# Side-chain changes in a nanobody against a VapC toxin

The target was a VapC family toxin from a type II toxin-antitoxin system of Eubacteriales, possibly one domain of a larger protein. Its site was a largely hydrophobic surface with polar and charged borders, formed from helices, strands and loops, including both ends of the chain.

Target sequence: MCLDNNIEIVTSTITVEEYLVFPYASGRMEFADNFKRFIAYINIQVIEIDCEIAEQAAKIRGKFKHFKAMDSLQIAEAKVSKCDMFFTNDKQLKQEKELPCMTMDDL

Starting nanobody: QVQLQESGGGLVQAGGSLRLSCKASGITLSNYIVTWYRQAPGKERELVALIFPSGQAITVDSVKGRFTISRDNVQNTVYLEMNNLKPEDTAVYYCNAYNFRINREYWGQGTQVTVSS

Backbone model:
């Protein structure tokens, strides 16, 4: 059965890497499998960092010197995707009032 | 036995309000992503709103500003507050609970909402 999803939920390949560290380190691969099913089930879009994202991140870091590289890359992904919700593992990004974001701990 | 029981549906005139409830037994809803879906006759089931264990919620654009999803952890119940109802909101509304960490999913039986003009 194909469900039509009218909500755009986005995450970064950075978030995928960060979440999967524990399953691989612990050998608890069921968590990795369940995470992958979750992404497919609610149709989360996993955004790669391409040249457009990298350039937007550079503009952000160029204007706002307090952002680190990983912060600016994820902000750029959220802005370019125009998502309804962006999943991140960086709790500091939740402090950005213009970003609709959650951490995996919120799940 | 796990059960999700929807209630609060019915017949209402356009511009009216309803509050749907999804009460669970056998699970603790605060550990689940809870989603309201609806299905109108002849159409595919569509997502309307969802609420995460954190309490953060998302609603689709077509109902944004009119529908609000919320959770009462003491009553183990999730609500869908529907205001300014329109005939196109007519559908069977379903509650879904999903916890991806343990790969568990449950559905309610649905409640009919009918909005007359």
């Amino acid at each position: 059965m194909c469900l039509d999803n009218n909500i755009e939920i986005v995450t970064s390949t950075i978030t995928v890497e960060e979440y999967l560290v524990f399953p691989y380190a612990s050998g608890r691969m069921e968590f990795a499998d369940n995470f992958k099913r979750f992404i497919a089930y609610i149709n989360i879009q996993v955004i790669e960092i391409d040249c457009e994202i990298a350039e937007q991140a550079a503009k952000i870091r160029g204007k706002f010197k307090h952002f680190k590289a990983m912060d600016s890359l994820q902000i750029a992904e959220a802005k370019v995707s125009k998502c309804d919700m962006f999943f991140t593992n960086d709790k500091q990004l939740k402090q950005e009032k213009e970003l609709p974001c959650m951490t995996m701990d919120d799940l | 036995q796990v059960q999700l029981q929807e209630s609060g549906g019915g017949l209402v005139q356009a511009g009216g309000s309803l509050r749907l409830s999804c009460k669970a037994s056998g699970i603790t809803l605060s550990n689940y992503i809870v989603t309201w879906y609806r299905q109108a006759p002849g159409k595919e089931r569509e997502l309307v709103a969802l609420i995460f264990p954190s309490g953060q919620a998302i609603t689709v654009d077509s109902v944004k500003g009119r529908f609000t999803i919320s959770r009462d952890n003491v009553q183990n119940t999730v609500y869908l507050e529907m205001n300014n109802l329109k005939p196109e909101d007519t559908a069977v509304y379903y509650c879904n609970a999903y916890n991806f960490r343990i790969n568990r999913e449950y559905w309610g039986q649905g409640t009919q909402v009918t909005v007359s003009s």

Residues are numbered sequentially along each chain, without an antibody numbering scheme. All structures, and every verdict on binding, came from computation rather than measurement. Each trial altered the best binder so far, called the incumbent.

## 1. Ile33Phe + Ser54Leu + Ile102Val

The Ile33Phe + Ser54Leu + Ile102Val variant's predicted affinity was far lower than that of the starting incumbent. Binder Ile33 had rested on target Phe38, Ser54 had shared a backbone hydrogen bond with target Asp106, and Ile102 had only grazed target Asn34. No reliable binding pose emerged, leaving the cause unresolved.

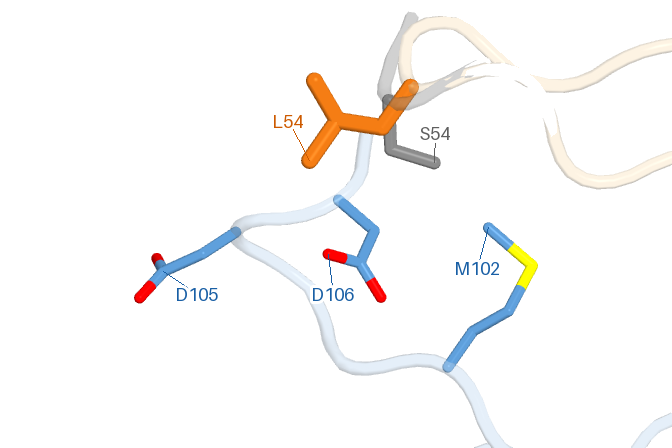
Ser54Leu near target Met102, Asp105 and Asp106, with the old side chain gray, the new one orange and target residues blue. The close-ups each come from a single predicted structure, whose polar contacts are dashed; the text counts only contacts that most of the models share.

## 2. Phe100Pro + Asn103Asp

Computed binding strength for Phe100Pro + Asn103Asp fell far below the incumbent's. Binder Phe100, in CDR3, had nestled among target Phe35, Phe38, Met104 and Leu107, whereas Asn103 was peripheral. The variant could not be placed with confidence. Proline removes the aromatic ring and constrains the backbone, a plausible but unisolated cause.

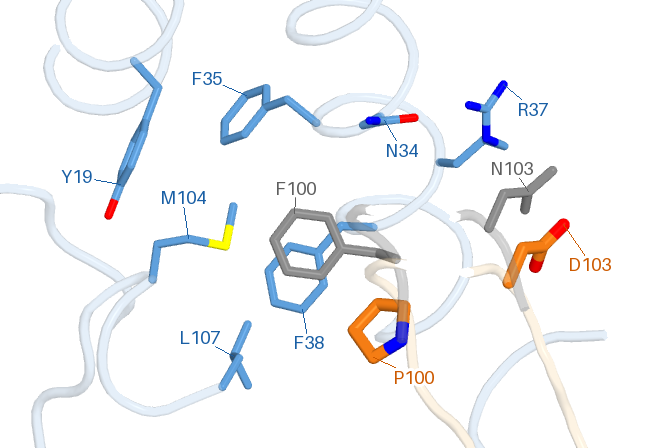
Phe100Pro + Asn103Asp near target Phe35, Phe38, Met104 and Leu107.

## 3. Phe52Leu + Ile102Pro

Carrying Phe52Leu + Ile102Pro, the binder was predicted to be severely impaired relative to the incumbent. Its CDR2 residue Phe52 had lain against target Phe87, Met102 and Leu107. No dependable pose remained. Leucine offers less hydrophobic surface, but proline could also have distorted CDR3.

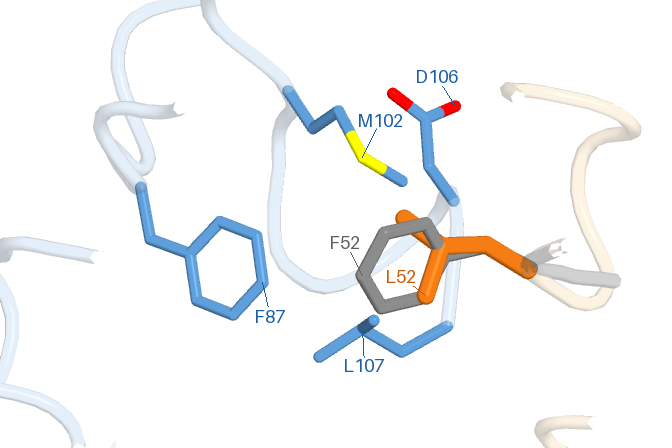
Phe52Leu, overlaid on the earlier pose, with target Phe87, Met102 and Leu107.

## 4. Ile33Ala + Ile58Pro

The Ile33Ala + Ile58Pro variant was expected to bind more weakly than the incumbent. Binder Ala33 no longer reached target Phe38, and Pro58 kept target Ile7 and Met85 but lost Ile9. Both smaller side chains gave up hydrophobic contact, which new contacts elsewhere apparently did not repay.

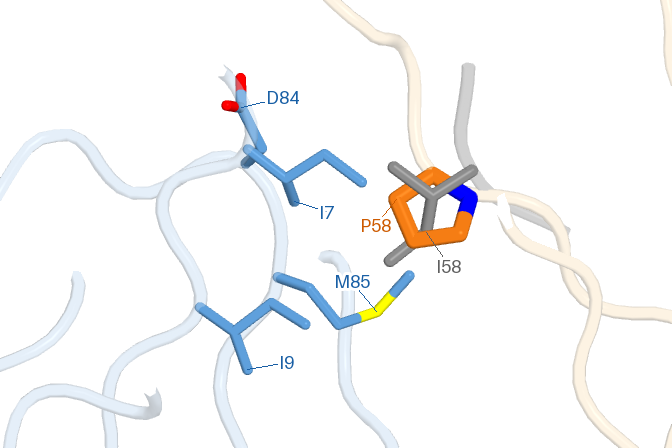
Ile58Pro with target Ile7, Ile9, Asp84 and Met85.

## 5. Tyr98Val + Phe100Trp

Tyr98Val + Phe100Trp yielded a looser predicted binder than the incumbent. Binder Val98 kept target Tyr41 and met Met1, but lost Phe38. Trp100 traded target Phe35 for Asn34 and hydrogen-bonded to the backbone of Leu107. Binder Ile33 also left Phe38, so thinner cover of that target ring may have outweighed the new bond.

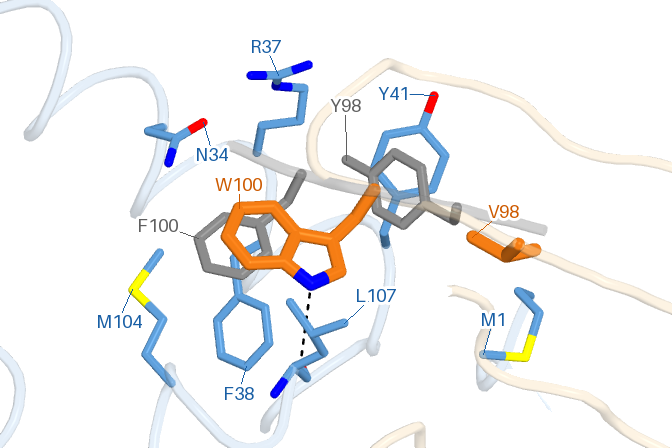
Tyr98Val + Phe100Trp with target Asn34, Phe38, Tyr41 and Leu107.

## 6. Thr35Val + Ser54Lys + Ile58Met

The Thr35Val + Ser54Lys + Ile58Met variant's modelled affinity was higher than the incumbent's, and it took over. Binder Val35 packed against target Tyr41, where the more polar threonine had made no lasting contact. Lys54 formed a salt bridge with target Asp106 in place of serine's backbone bond. Flexible Met58 kept target Ile7, Ile9 and Met85 while reaching Asp84. Each change was chemically reasonable, but their contributions could not be separated.

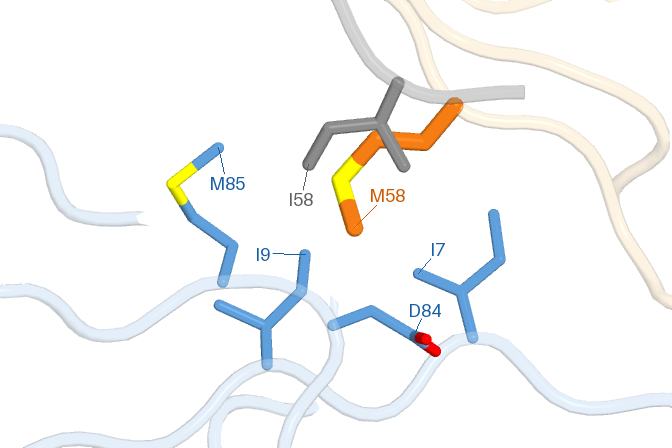
Ile58Met with target Ile7, Ile9, Asp84 and Met85.

## 7. Phe52Leu + Lys54Ser + Met58Pro

Predicted binding strength for Phe52Leu + Lys54Ser + Met58Pro was lower than for the incumbent. Binder Leu52 held target Met102 and Leu107 but lost Ile42 and Phe87. Ser54 exchanged the salt bridge to target Asp106 for hydrogen bonds, and Pro58 lost target Ile9 and Asp84. As in trial 4, proline seemed too short to span that patch.

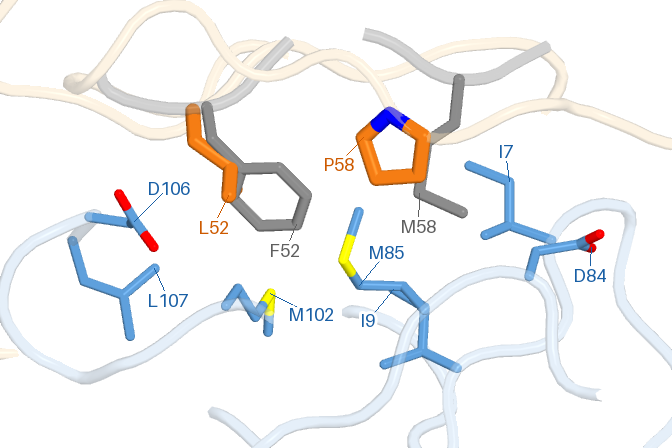
Phe52Leu and Met58Pro with target Ile7, Ile9, Met85, Met102 and Leu107.

## 8. Pro53Met + Arg101Lys

Carrying Pro53Met + Arg101Lys, the binder improved on the incumbent in predicted binding and replaced it. Binder Pro53 had only brushed the target's C-terminus; Met53 packed on target Leu107 and made a backbone hydrogen bond with it. Unlike proline, methionine has a backbone NH to donate. Lys101 lay against target Asn34, giving up arginine's bonds to the Met104 and Leu107 backbone.

The pose also shifted: binder Phe52 gained target Phe38 and lost Phe87, and the Lys54 salt bridge disappeared. The benefit may therefore have come from the overall reseating.

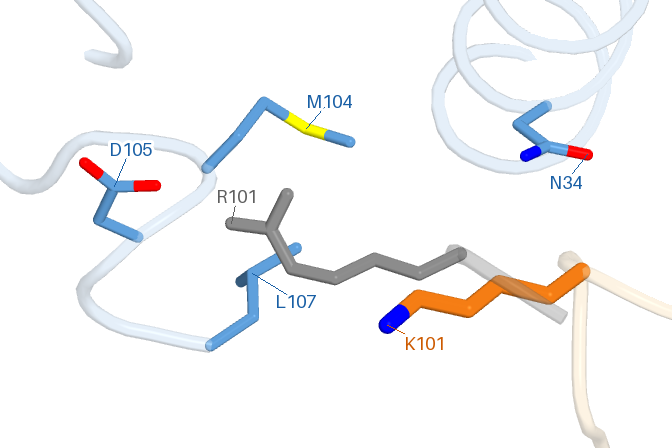
Arg101Lys with target Asn34, Met104, Asp105 and Leu107.

## 9. Phe52Trp + Phe100Tyr + Glu105Asp

The Phe52Trp + Phe100Tyr + Glu105Asp variant was expected to bind far more weakly than the incumbent. Both binder phenylalanines had packed on target Phe38 and Leu107, and Glu105 had touched target Met1. No credible pose was found. Added bulk or a hydroxyl may have fitted poorly in this shared hydrophobic cluster.

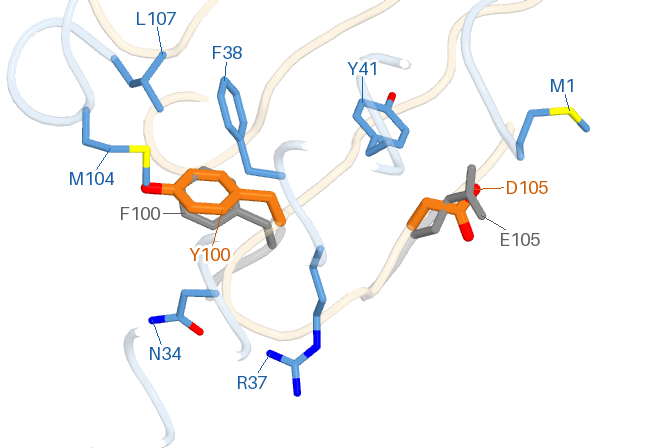
Phe100Tyr and Glu105Asp, overlaid on the earlier pose, with target Met1, Phe38 and Leu107.

## 10. Met58Trp + Asn96Tyr

Met58Trp + Asn96Tyr gave a much looser binder than the incumbent in the prediction. Binder Met58 had covered the target patch around Ile9, and Asn96 had hydrogen-bonded to target Tyr41. The pose became uncertain, perhaps because large rigid rings crowded places suited to slimmer side chains.

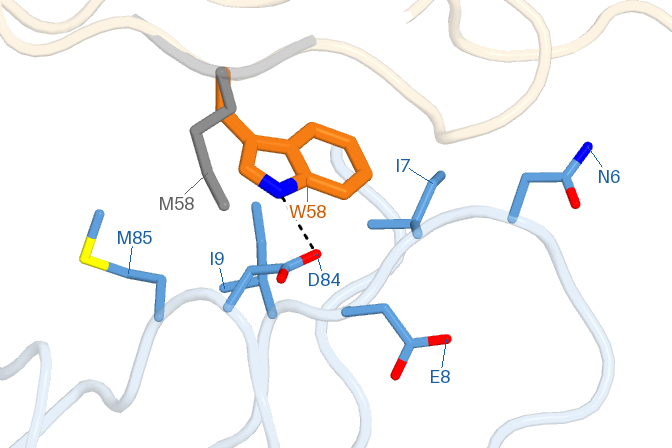
Met58Trp with target Ile7, Ile9, Asp84 and Met85.

## 11. Phe52Leu + Tyr98Trp

The computed affinity of Phe52Leu + Tyr98Trp was far below the incumbent's. Binder Phe52 had spanned target Phe38, Ile42, Met102 and Leu107, and Tyr98 had leaned on target Tyr41. No trustworthy pose resulted. Leu52 had permitted one in trial 7, so the tryptophan or the shifted pose may have mattered too.

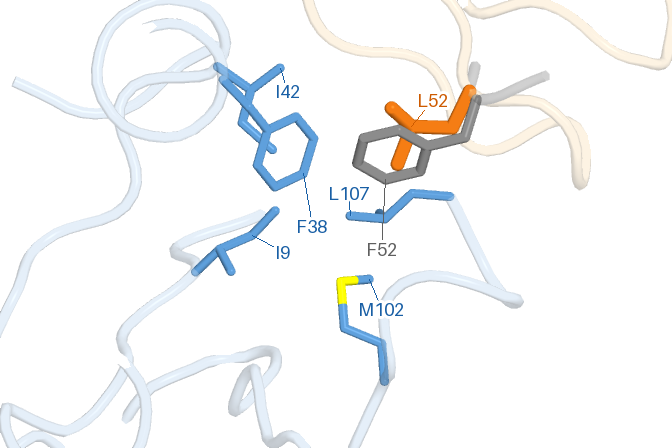
Phe52Leu with target Phe38, Ile42, Met102 and Leu107.

## 12. Tyr98Leu + Lys101His

Binding strength for Tyr98Leu + Lys101His was modelled as much lower than for the incumbent. The changes removed the binder's ring beside target Tyr41 and its long, charged side chain beside target Asn34. With the complex poorly defined, either loss could have been responsible.

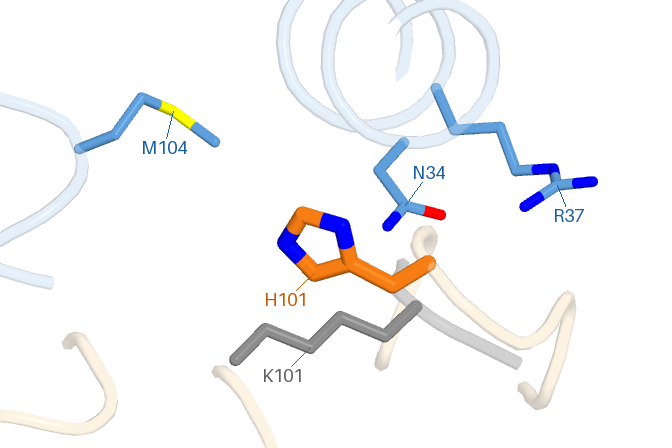
Lys101His, overlaid on the earlier pose, with target Asn34, Arg37 and Met104.

## 13. Ile33Leu + Tyr98Thr + Phe100His

Carrying Ile33Leu + Tyr98Thr + Phe100His, the binder was greatly impaired in predicted binding against the incumbent. All the replaced residues had packed on target Phe38, Tyr41 or both, and no convincing pose survived. Threonine and histidine, smaller and more polar than their predecessors, probably suited that aromatic face poorly.

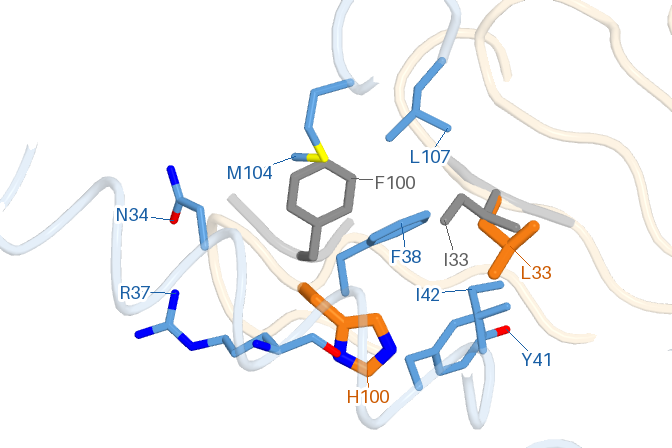
Ile33Leu and Phe100His, overlaid on the earlier pose, with target Phe38, Tyr41 and Leu107.

## 14. Ile33Phe + Asn96Asp + Asn103Gly

The Ile33Phe + Asn96Asp + Asn103Gly variant was predicted to bind far more weakly than the incumbent. Binder Phe33 kept target Phe38 and Tyr41 and added Ile42, but Phe52 lost Phe38 and Ile42, suggesting that one ring displaced the other. Asp96 preserved the hydrogen bond to target Tyr41 while bringing charge near a hydrophobic surface. Gly103 largely lost target Arg37.

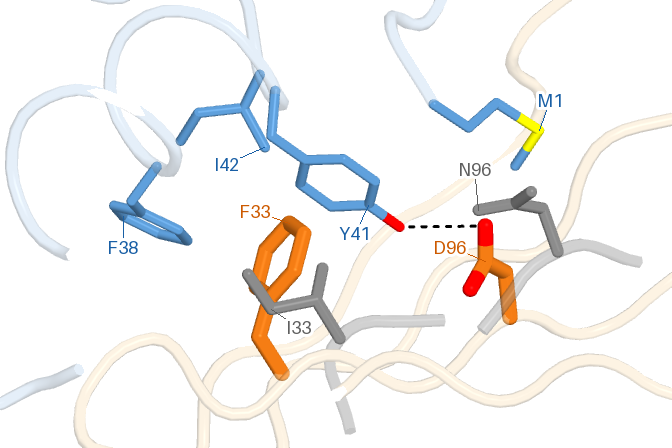
Ile33Phe and Asn96Asp with target Phe38, Tyr41 and Ile42.

## 15. Asn96Trp + Phe100Asp

Asn96Trp + Phe100Asp produced a far looser modelled binder than the incumbent, with no well-defined pose. Tryptophan replaced the binder's small polar partner for target Tyr41. Aspartate put a carboxylate where a ring had met target Phe38 and Leu107, probably a costly exchange despite the nearby target Arg37.

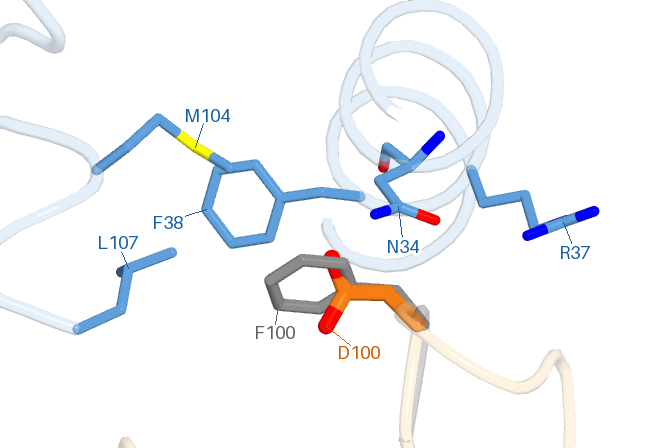
Phe100Asp, overlaid on the earlier pose, with target Arg37, Phe38, Met104 and Leu107.

## 16. Gln56Ile + Thr59Lys

The Gln56Ile + Thr59Lys variant's predicted affinity exceeded the incumbent's, and both changes were kept. Binder Gln56 had only skimmed target Met85 and Met102, whereas Ile56 packed against Met102 and Asp106. Lys59, like threonine before it, scarcely reached target Ile7. The added packing was the likelier explanation, although a longer-range effect of lysine's charge could not be excluded.

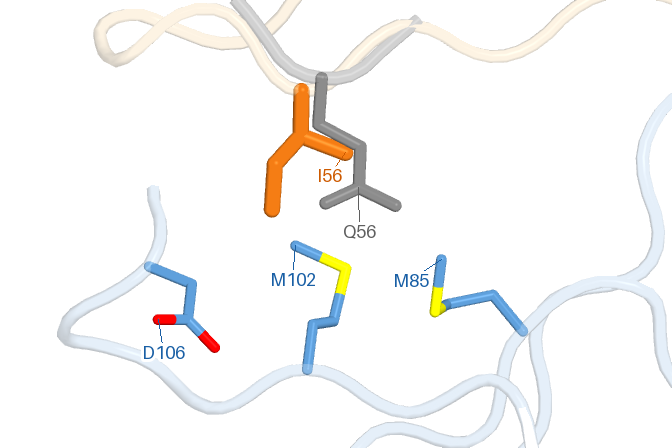
Gln56Ile with target Met85, Met102 and Asp106.

## 17. Leu50Lys + Lys54Arg

Expected binding strength for Leu50Lys + Lys54Arg was far lower than for the incumbent. Binder Arg54 reproduced lysine's contacts with target Asp105, Asp106 and Leu107. Position 50 went from grazing target Leu3 and Ile7 to grazing Tyr41 and Ile42. The pose shifted, separating binder Leu47 from target Ile7 and binder Phe52 from target Met102. A charge among hydrophobic residues at position 50 was the more plausible, though unproven, cause.

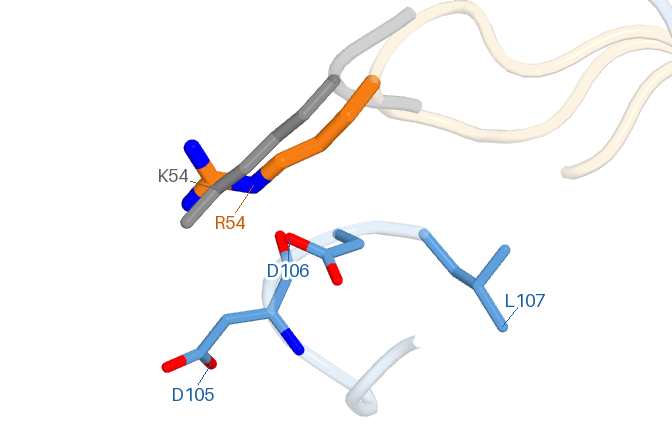
Lys54Arg with target Asp105, Asp106 and Leu107.

## What the target favored

The best design came from trial 16 and carried Thr35Val + Pro53Met + Ser54Lys + Gln56Ile + Ile58Met + Thr59Lys + Arg101Lys. Its interface was modelled with confidence, and its predicted binding was far stronger than at the start.

Final nanobody: QVQLQESGGGLVQAGGSLRLSCKASGITLSNYIVVWYRQAPGKERELVALIFMKGIAMKVDSVKGRFTISRDNVQNTVYLEMNNLKPEDTAVYYCNAYNFKINREYWGQGTQVTVSS

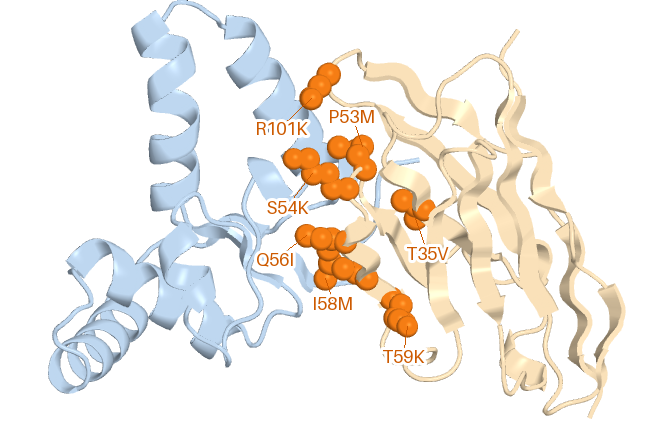
The final complex, with the target pale blue, the binder pale orange and side chains differing from the start as orange spheres.

The predictions favored an aromatic core: binder Phe52 and Phe100 against target Phe38 and Leu107, with Tyr98 on target Tyr41. Every variant replacing one of these fared worse, though always alongside other changes. Around target Tyr41, compact partners were preferred: aliphatic Ile33 and Val35, and neutral, hydrogen-bonding Asn96.

In CDR2, the predictions favored Met53 and Lys54 along the target's C-terminus, hydrophobic Ile56 on target Met102, and flexible Met58 across target Ile7, Ile9 and Met85, with framework Leu47 and Val60 also covering Ile7. They argued against proline at binder position 58, larger rings at 33, 52, 58, 96, 98 or 100, and new charges at 50, 96 or 100, beside the hydrophobic core.